A binder for this site on a Gp36 family phage protein from Sphingobacterium had to satisfy two kinds of chemistry at once. The target's helices presented isoleucine, leucine, valine and phenylalanine side chains, which favor burial away from water, but among them lay charged and polar groups that are costly to bury without a partner. All structures and binding changes described here came from computational prediction, and none was measured.

The target sequence was: MSFITKEELKTVSTLEIVNLITGTEDSIVEDIIDESVELMENYLFQYYDTDTIFSAIGKARKKIVVRLLKKIVIHEIFVRRSRVMNQTVKDGYDEAIALLESAGTGEIKLDLPSKIVDSDGDGVPDKEVSFLKLGSNKNYPNHW

The starting design, a 79-residue minibinder, was: SWKEDLLEGIIEILEEDSSGNEEAKEAIKKLKKAIESGDKQAIAKALQEIAKKAGDDDTLALISVLALLISYVLSRRSS

Folding the sequences together gives this model.
Amino acid sequence: MSFITKEELKTVSTLEIVNLITGTEDSIVEDIIDESVELMENYLFQYYDTDTIFSAIGKARKKIVVRLLKKIVIHEIFVRRSRVMNQTVKDGYDEAIALLESAGTGEIKLDLPSKIVDSDGDGVPDKEVSFLKLGSNKNYPNHW
Amino acid sequence: SWKEDLLEGIIEILEEDSSGNEEAKEAIKKLKKAIESGDKQAIAKALQEIAKKAGDDDTLALISVLALLISYVLSRRSS
């Protein structure tokens, strides 16, 4: 009889990888996506219509939003699931947060649906939006 | 979908980290084809090849997270 089974061959070379890809960790990734969307909303809500931005589906989604969300979610998976952080992932996350912070304070303008409709130019109700700054709800639940 | 975008995003990072390693690049191409087919054994072999060819801790960490995202993508497609 063969002393080496198919399971033992997987153990030597691929079993850890096969086990990783056959796991059922859907809820963890979904939770991280939801949390990352909320994080982006908290940065953007002052000047941007976050309900419109994050209700878009498929090709209607703004590419900058998809790019930023990808960088944040991947980083958060690393924080929760890896003992070793990848430098490219960390750099991408830091860039994404810096961009969101600049957009959220109005330092830069992103091509995203805004609460202020520039096509009319009347600016109503821009004073109230500008007055609601990001500092009203600060939370650092992160980084385990 | 968001989950497919995430998978693309981490593969792009893996490709960037492997830009100076032609053997790793070839293994990544095999990985992409294996993911399209849904063949978990082919996926695992491609990930193993990438791990062996790239060989650093940063790339190995990417592979473990990539495996999680592949599992996430595949489980939604099969159910």

In this design, helix 1 lay along the target surface that included Val66, Lys70 and Ile74, helix 3 met target Ile17 and Ile21, and helix 4 crossed target Ile77 and Phe78 toward Glu30. A script chose the mutations, all of them in the binder, and each mutant was compared with its parent, the best design up to that point.

The first mutant, Ala67Leu/Tyr72Val, altered helix 4, where Ala67 touched target Leu20 and Tyr72 lay across target Asp26, Val29, Glu30 and Ile33, hydrogen bonding to Glu30. Predicted affinity increased, and this mutant became the parent. Leu67 reached target Met1 and Ile4, Val72 retained only Asp26, and binder Lys3 formed a salt bridge with Glu30. The leucine may have filled spare nonpolar space, or removing the ring may have opened the carboxylate to lysine; the pair could not separate these effects.

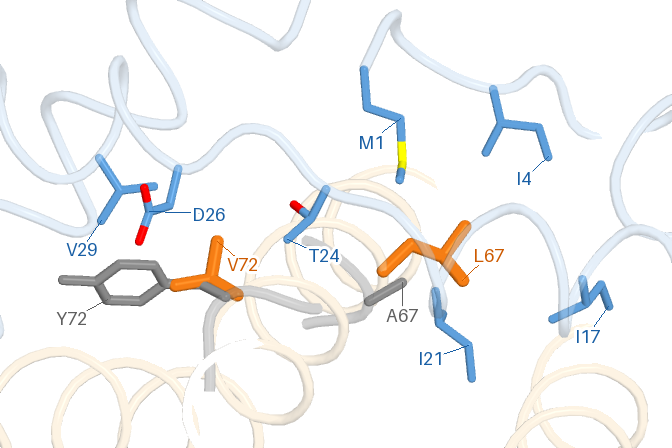
Ala67Leu/Tyr72Val near target Met1, Ile4, Asp26 and Val29, with old side chains in gray, new ones in orange and target residues in blue. Only one of the repeated predictions is pictured each time, with dashes for its possible hydrogen bonds; the text follows the consensus of the predictions, so the two can differ.

Ser71Lys replaced a small helix 4 residue resting against target Ile21. It raised predicted affinity and was carried forward. The lysine kept Ile21 and extended over target Thr22 and Gly23, suggesting that its long methylene chain covered loop surface beyond the reach of serine. No salt bridge accompanied the gain.

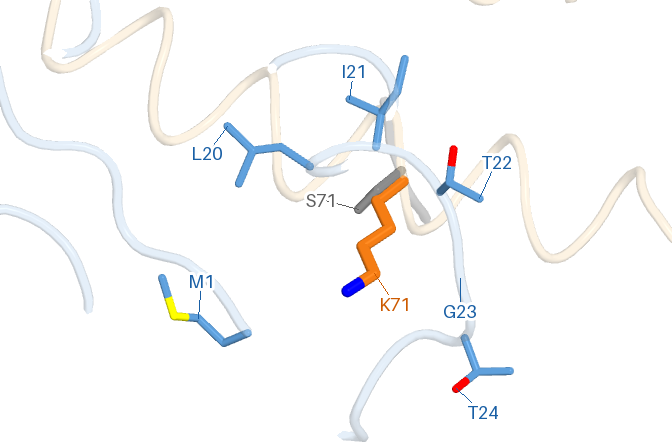
Ser71Lys beside target Ile21, Thr22 and Gly23.

In helix 1, Asp5Glu lengthened an acid that paired with target Arg61 and touched Val66 and Lys70. Predicted affinity decreased. Glutamate preserved the salt bridge and the Lys70 contact but left Val66, while binder Ile13 lost target Ile74. Since the charge was unchanged, the shorter side chain probably fitted better.

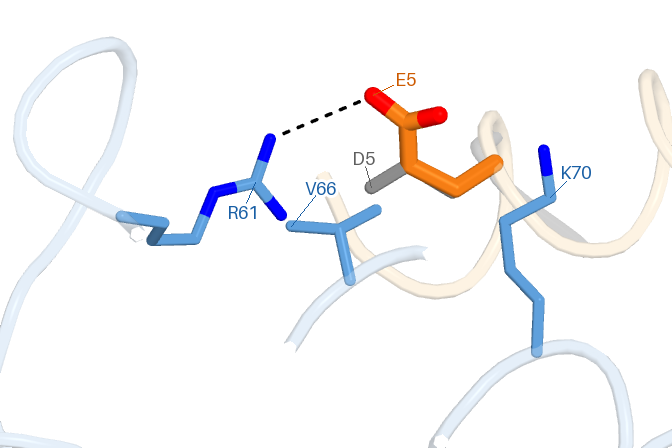
Asp5Glu among target Arg61, Val66 and Lys70.

Lys3Asn/Asp5Ser removed that acid together with a lysine that formed salt bridges to target Glu25 and Glu30. The result was a decrease in predicted affinity. Asn3 only grazed target Val29, Glu30 and Ile33, and Ser5 scarcely reached Lys70. Lost charge pairing was a likely cause, although neither position could be blamed individually.

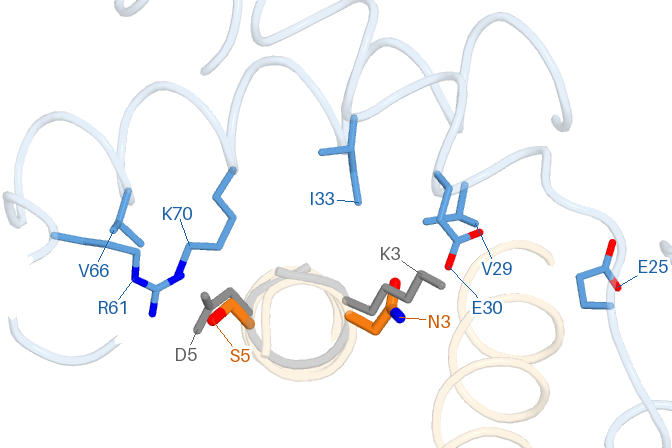
Lys3Asn/Asp5Ser with target Glu25, Glu30, Arg61 and Lys70.

Leu62Pro/Lys71Glu changed the helix 4 residue contacting target Phe78 and reversed the charge lying over the target loop at Thr22 and Gly23. Predicted affinity fell sharply. Pro62 still met Phe78, and Glu71 touched target Ile21 and Thr24. Proline lacks the amide hydrogen needed for helical bonding, and the new acid sat near target Glu25 and Asp26, so either distortion or repulsion could have contributed.

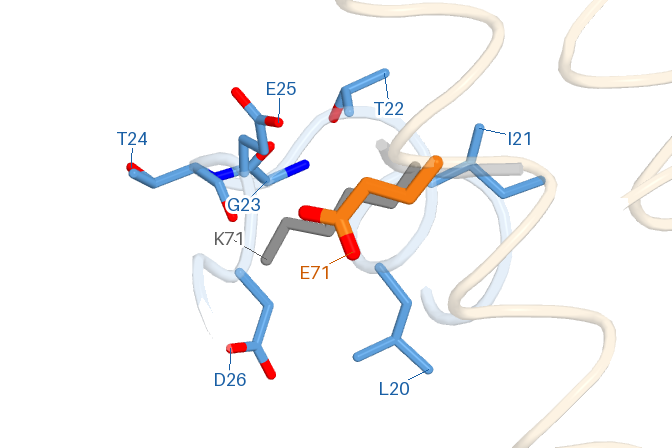
Lys71Glu beside the target segment from Leu20 to Asp26.

Also in helix 4, Ile63Met/Val65Ala replaced an isoleucine on target Leu9 and a valine spanning target Ile77 and Phe78. This mutant had lower predicted affinity than the parent. Methionine maintained the Leu9 contact, whereas alanine reached only Phe78. Uncovering Ile77 may have mattered, as may the exchange of a branched side chain for a more flexible one.

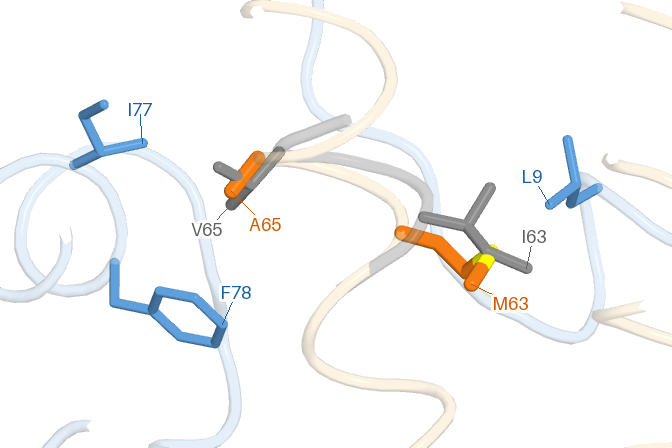
Ile63Met/Val65Ala against target Leu9, Ile77 and Phe78.

Asp58Leu/Leu62Phe combined mutations at an aspartate that only brushed target Val84, Met85 and Asn86 and at the leucine on target Phe78. An increase in predicted affinity made it the new parent. Phe62 contacted both Phe78 and Asn86, and binder Ile10 also reached Phe78, while Leu58 found no stable partner. A fuller enclosure of the target's aromatic ring was a plausible explanation, but removal of the poorly paired acid could also have helped.

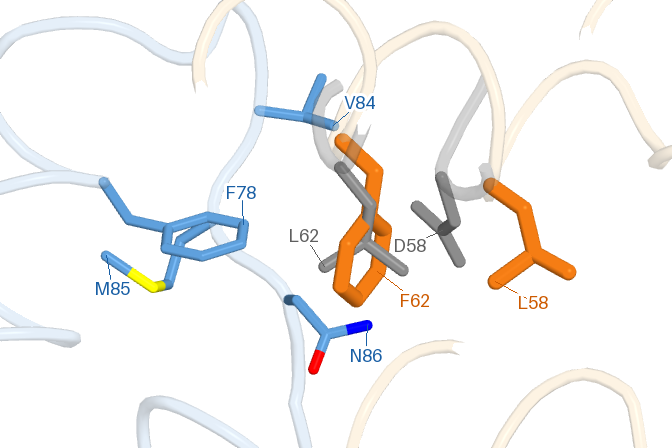
Asp58Leu/Leu62Phe near target Phe78, Val84, Met85 and Asn86.

Val72Trp placed a large ring at a position whose valine now touched target Glu25. Predicted affinity declined. The tryptophan covered target Val29, Glu30 and Ile33, much as the original tyrosine had, and the salt bridge between binder Lys3 and Glu30 disappeared. Both aromatic residues therefore seemed to compete with the lysine, and the extra packing apparently did not compensate.

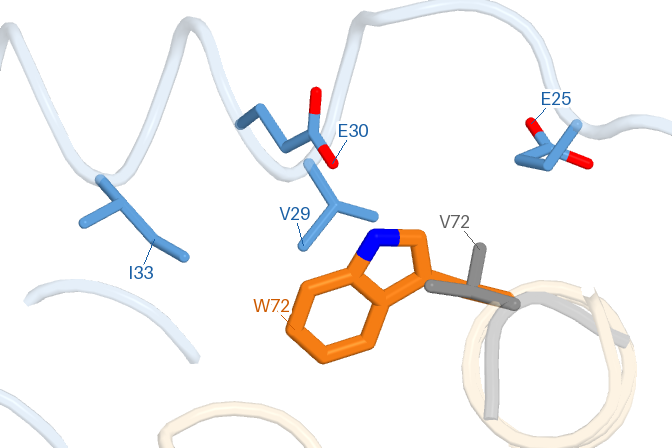
Val72Trp with target Glu25, Val29, Glu30 and Ile33.

Leu69Val shortened a helix 4 side chain lying between target Val29 and Ile77. Predicted affinity was essentially unchanged, and the parent was retained. Valine held Ile77 but no longer reached Val29, which suggested that the latter contact contributed little.

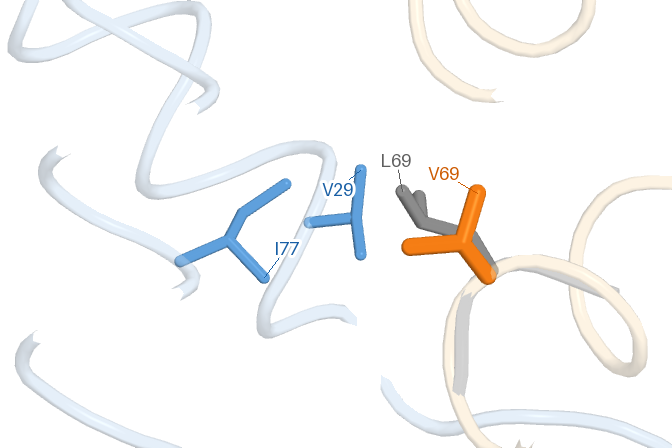
Leu69Val beside target Val29 and Ile77.

Toward the end of helix 4, Leu74Pro/Arg76Gln replaced a leucine on target Ile21 and an arginine in marginal contact with target Glu30. A large decrease in predicted affinity followed. Neither new residue engaged the target consistently, and binder Lys40 and Gln41 in helix 3 lost hydrogen bonds to target Thr22 and Thr14, respectively. The proline may have disturbed the helix, while glutamine removed a positive charge near an acidic surface.

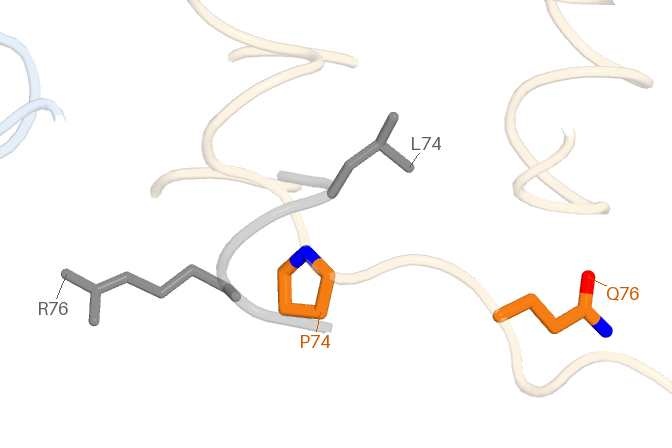
Leu74Pro/Arg76Gln, with the old binder superposed on the new pose and no target residue close enough to be drawn.

Ala54Gln enlarged a residue in the loop before helix 4 that made only glancing contact with target Lys6. Predicted affinity dropped steeply. Gln54 had no lasting partner on the target, and helix 3 rearranged its contacts around target Leu9 and Thr14. The contacts did not explain so large a loss, though the turn may have needed a small residue.

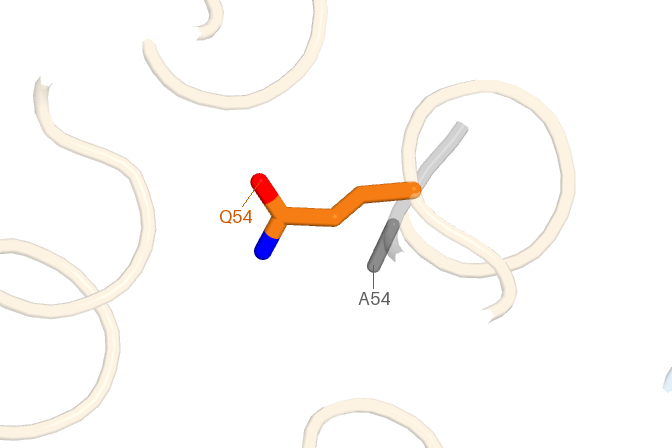
Ala54Gln, with no target residue close enough to be drawn.

Asp5Glu/Ala61Val again lengthened the acid paired with target Arg61, this time alongside a helix 4 alanine whose backbone hydrogen bonded to target Ser82. Predicted affinity was greatly reduced. Glu5 kept its salt bridge, but Val61 pressed against target Phe78 and Ser82 without the hydrogen bond, and binder Ile10 lost Phe78. Asp5Glu alone had cost less in an earlier parent, so crowding by the branched valine probably added to the penalty.

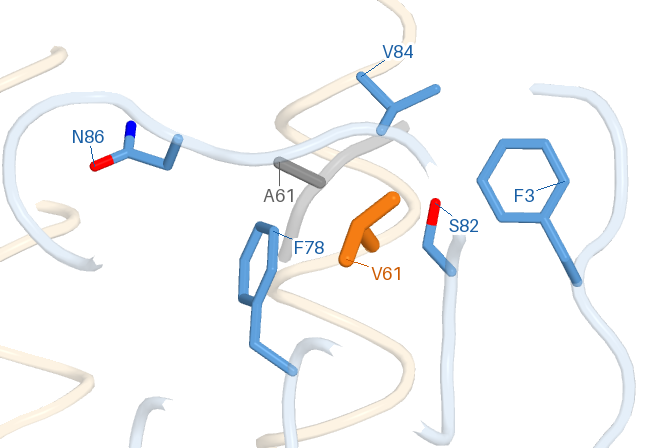
Ala61Val near target Phe78, Ser82, Val84 and Asn86.

At the start of helix 1, Trp2Phe reduced the size of a ring lying on target Arg61, Val66 and Leu69. Predicted affinity rose, and the mutation was adopted. Phenylalanine left Arg61, kept Val66 and Leu69, and gained target Ile33, Lys70 and Val73, apparently settling further into the hydrophobic surface than the indole could. Binder Ser75 and Arg76 also made polar contacts with target Glu25. The salt bridge from binder Asp5 to Arg61 was lost, so it was evidently dispensable in this arrangement.

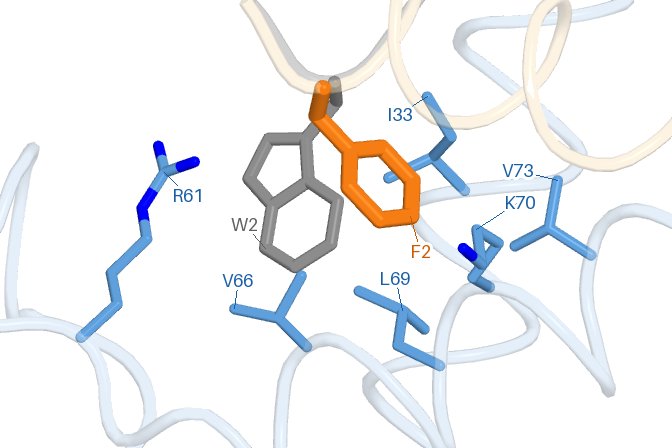
Trp2Phe among target Ile33, Arg61, Val66, Leu69, Lys70 and Val73.

Further along helix 1, Ile10Phe/Glu16Ala replaced the isoleucine on target Ile74 and Phe78 and a glutamate that just reached target Thr88. The mutant showed a large decrease in predicted affinity. Phe10 kept the same partners and Ala16 had no steady one, but binder Ala61 lost its bond to target Ser82 and binder Leu67 left target Ile4 and Leu20. The added bulk may have displaced helix 4, although an effect of losing the glutamate could not be excluded.

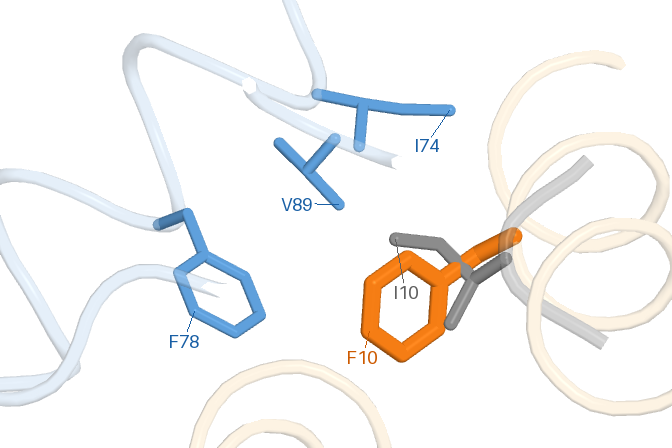
Ile10Phe beside target Ile74, Phe78 and Val89.

Phe62Tyr/Leu74Ala added a hydroxyl to the ring on target Phe78 and Asn86 and trimmed a leucine by then only loosely touching target Ile21. Predicted affinity went down. Tyr62 stayed on Phe78 and hydrogen bonded to Asn86, and Ala74 remained peripheral, but binder Ile13 and Asp17 lost target Val89 and Thr88, respectively. The new bond may have come at the expense of helix 1, or alanine may have supported the binder's fold less well.

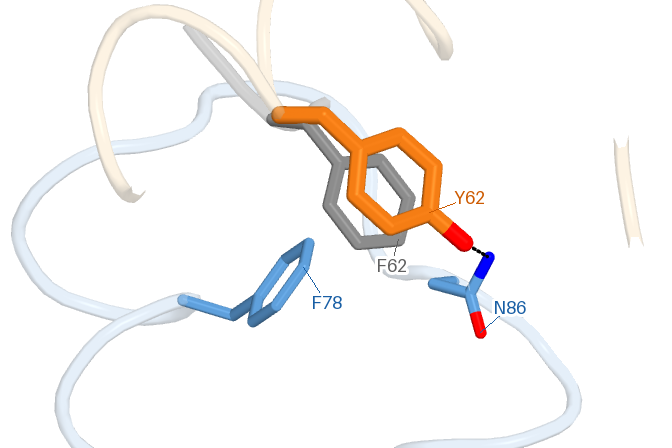
Phe62Tyr with target Phe78 and Asn86.

Phe62Met/Leu74Phe varied the same pair, the ring on target Phe78 and Asn86 and the leucine near target Ile21. Here the decrease in predicted affinity was large. Met62 retained both partners, Phe74 made no persistent target contact, and helix 1 again lost its Thr88 and Val89 interactions. A flexible thioether may have filled the site less well than a ring, but every replacement of Leu74 had also occurred in a mutant predicted to bind more weakly, leaving the cause unresolved.

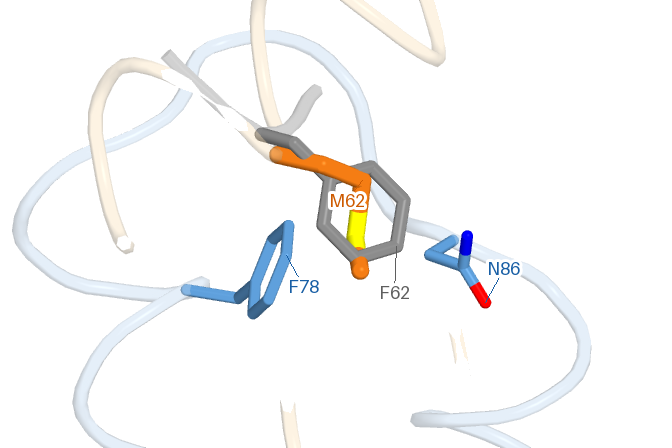
Phe62Met with target Phe78 and Asn86.

Ser75Arg/Arg76Lys altered a serine hydrogen bonded to target Glu25 and an arginine forming salt bridges with target Glu25 and Glu30. Predicted affinity decreased markedly. Arg75 merely lay against Glu25, and Lys76 had no stable contact. Although the mutant carried more positive charge toward an acidic patch, it lost the specific pairings, suggesting that geometry mattered more than net charge.

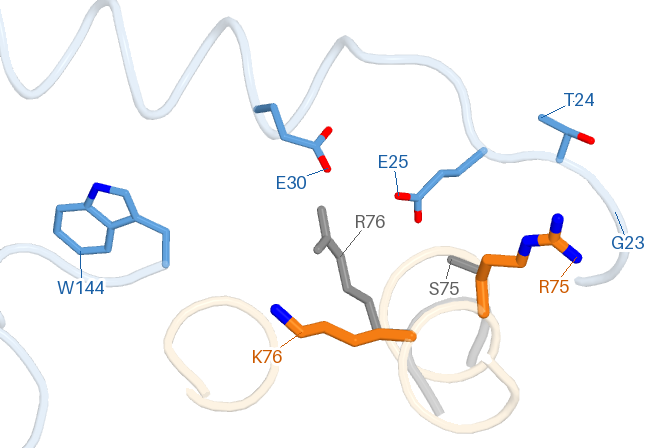
Ser75Arg/Arg76Lys near target Glu25 and Glu30.

The best design overall was Trp2Phe/Asp58Leu/Leu62Phe/Ala67Leu/Ser71Lys/Tyr72Val. Its predicted affinity was far higher than that of the starting design, and its interface was modelled with confidence.

Its sequence was: SFKEDLLEGIIEILEEDSSGNEEAKEAIKKLKKAIESGDKQAIAKALQEIAKKAGDDLTLAFISVLLLLIKVVLSRRSS

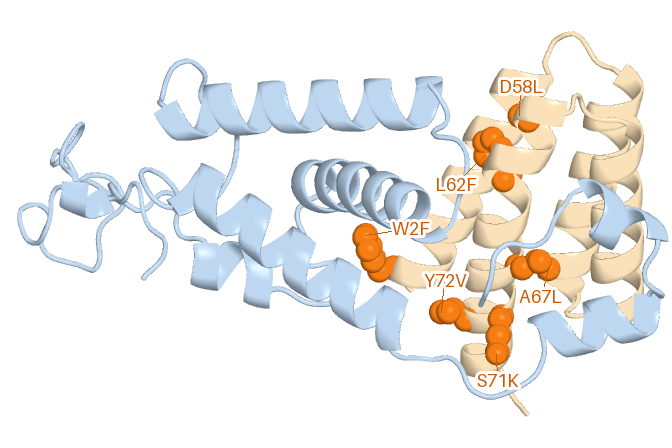
The final complex, with the target in pale blue, the binder in pale orange and side chains that differ from the start as orange spheres.

The predictions favored a hydrophobic center built from closely fitted side chains. Binder position 2 preferred phenylalanine to tryptophan against target Ile33, Val66, Leu69 and Val73. Target Phe78 was best enclosed by binder Ile10, Phe62 and Val65, and binder Leu67 covered target Ile4 and Leu20, although these preferences came from paired mutations. Position 69 accepted either leucine or valine on target Ile77.

At the edges, the predictions favored lysine at binder position 71 over the target's Ile21 loop, aspartate at 5, and Lys3, Ser75 and Arg76 facing target Glu25 and Glu30, with a small residue at 72 leaving those acids accessible. Alanine was favored at 54 and, where the backbone approached target Ser82, at 61. The features to avoid were extra bulk at 54 and 72 and, on the less certain evidence of double mutants, bulk at 10 and 61, proline in helix 4, an acid at 71, and replacement of the polar side chains already paired with the target's glutamates.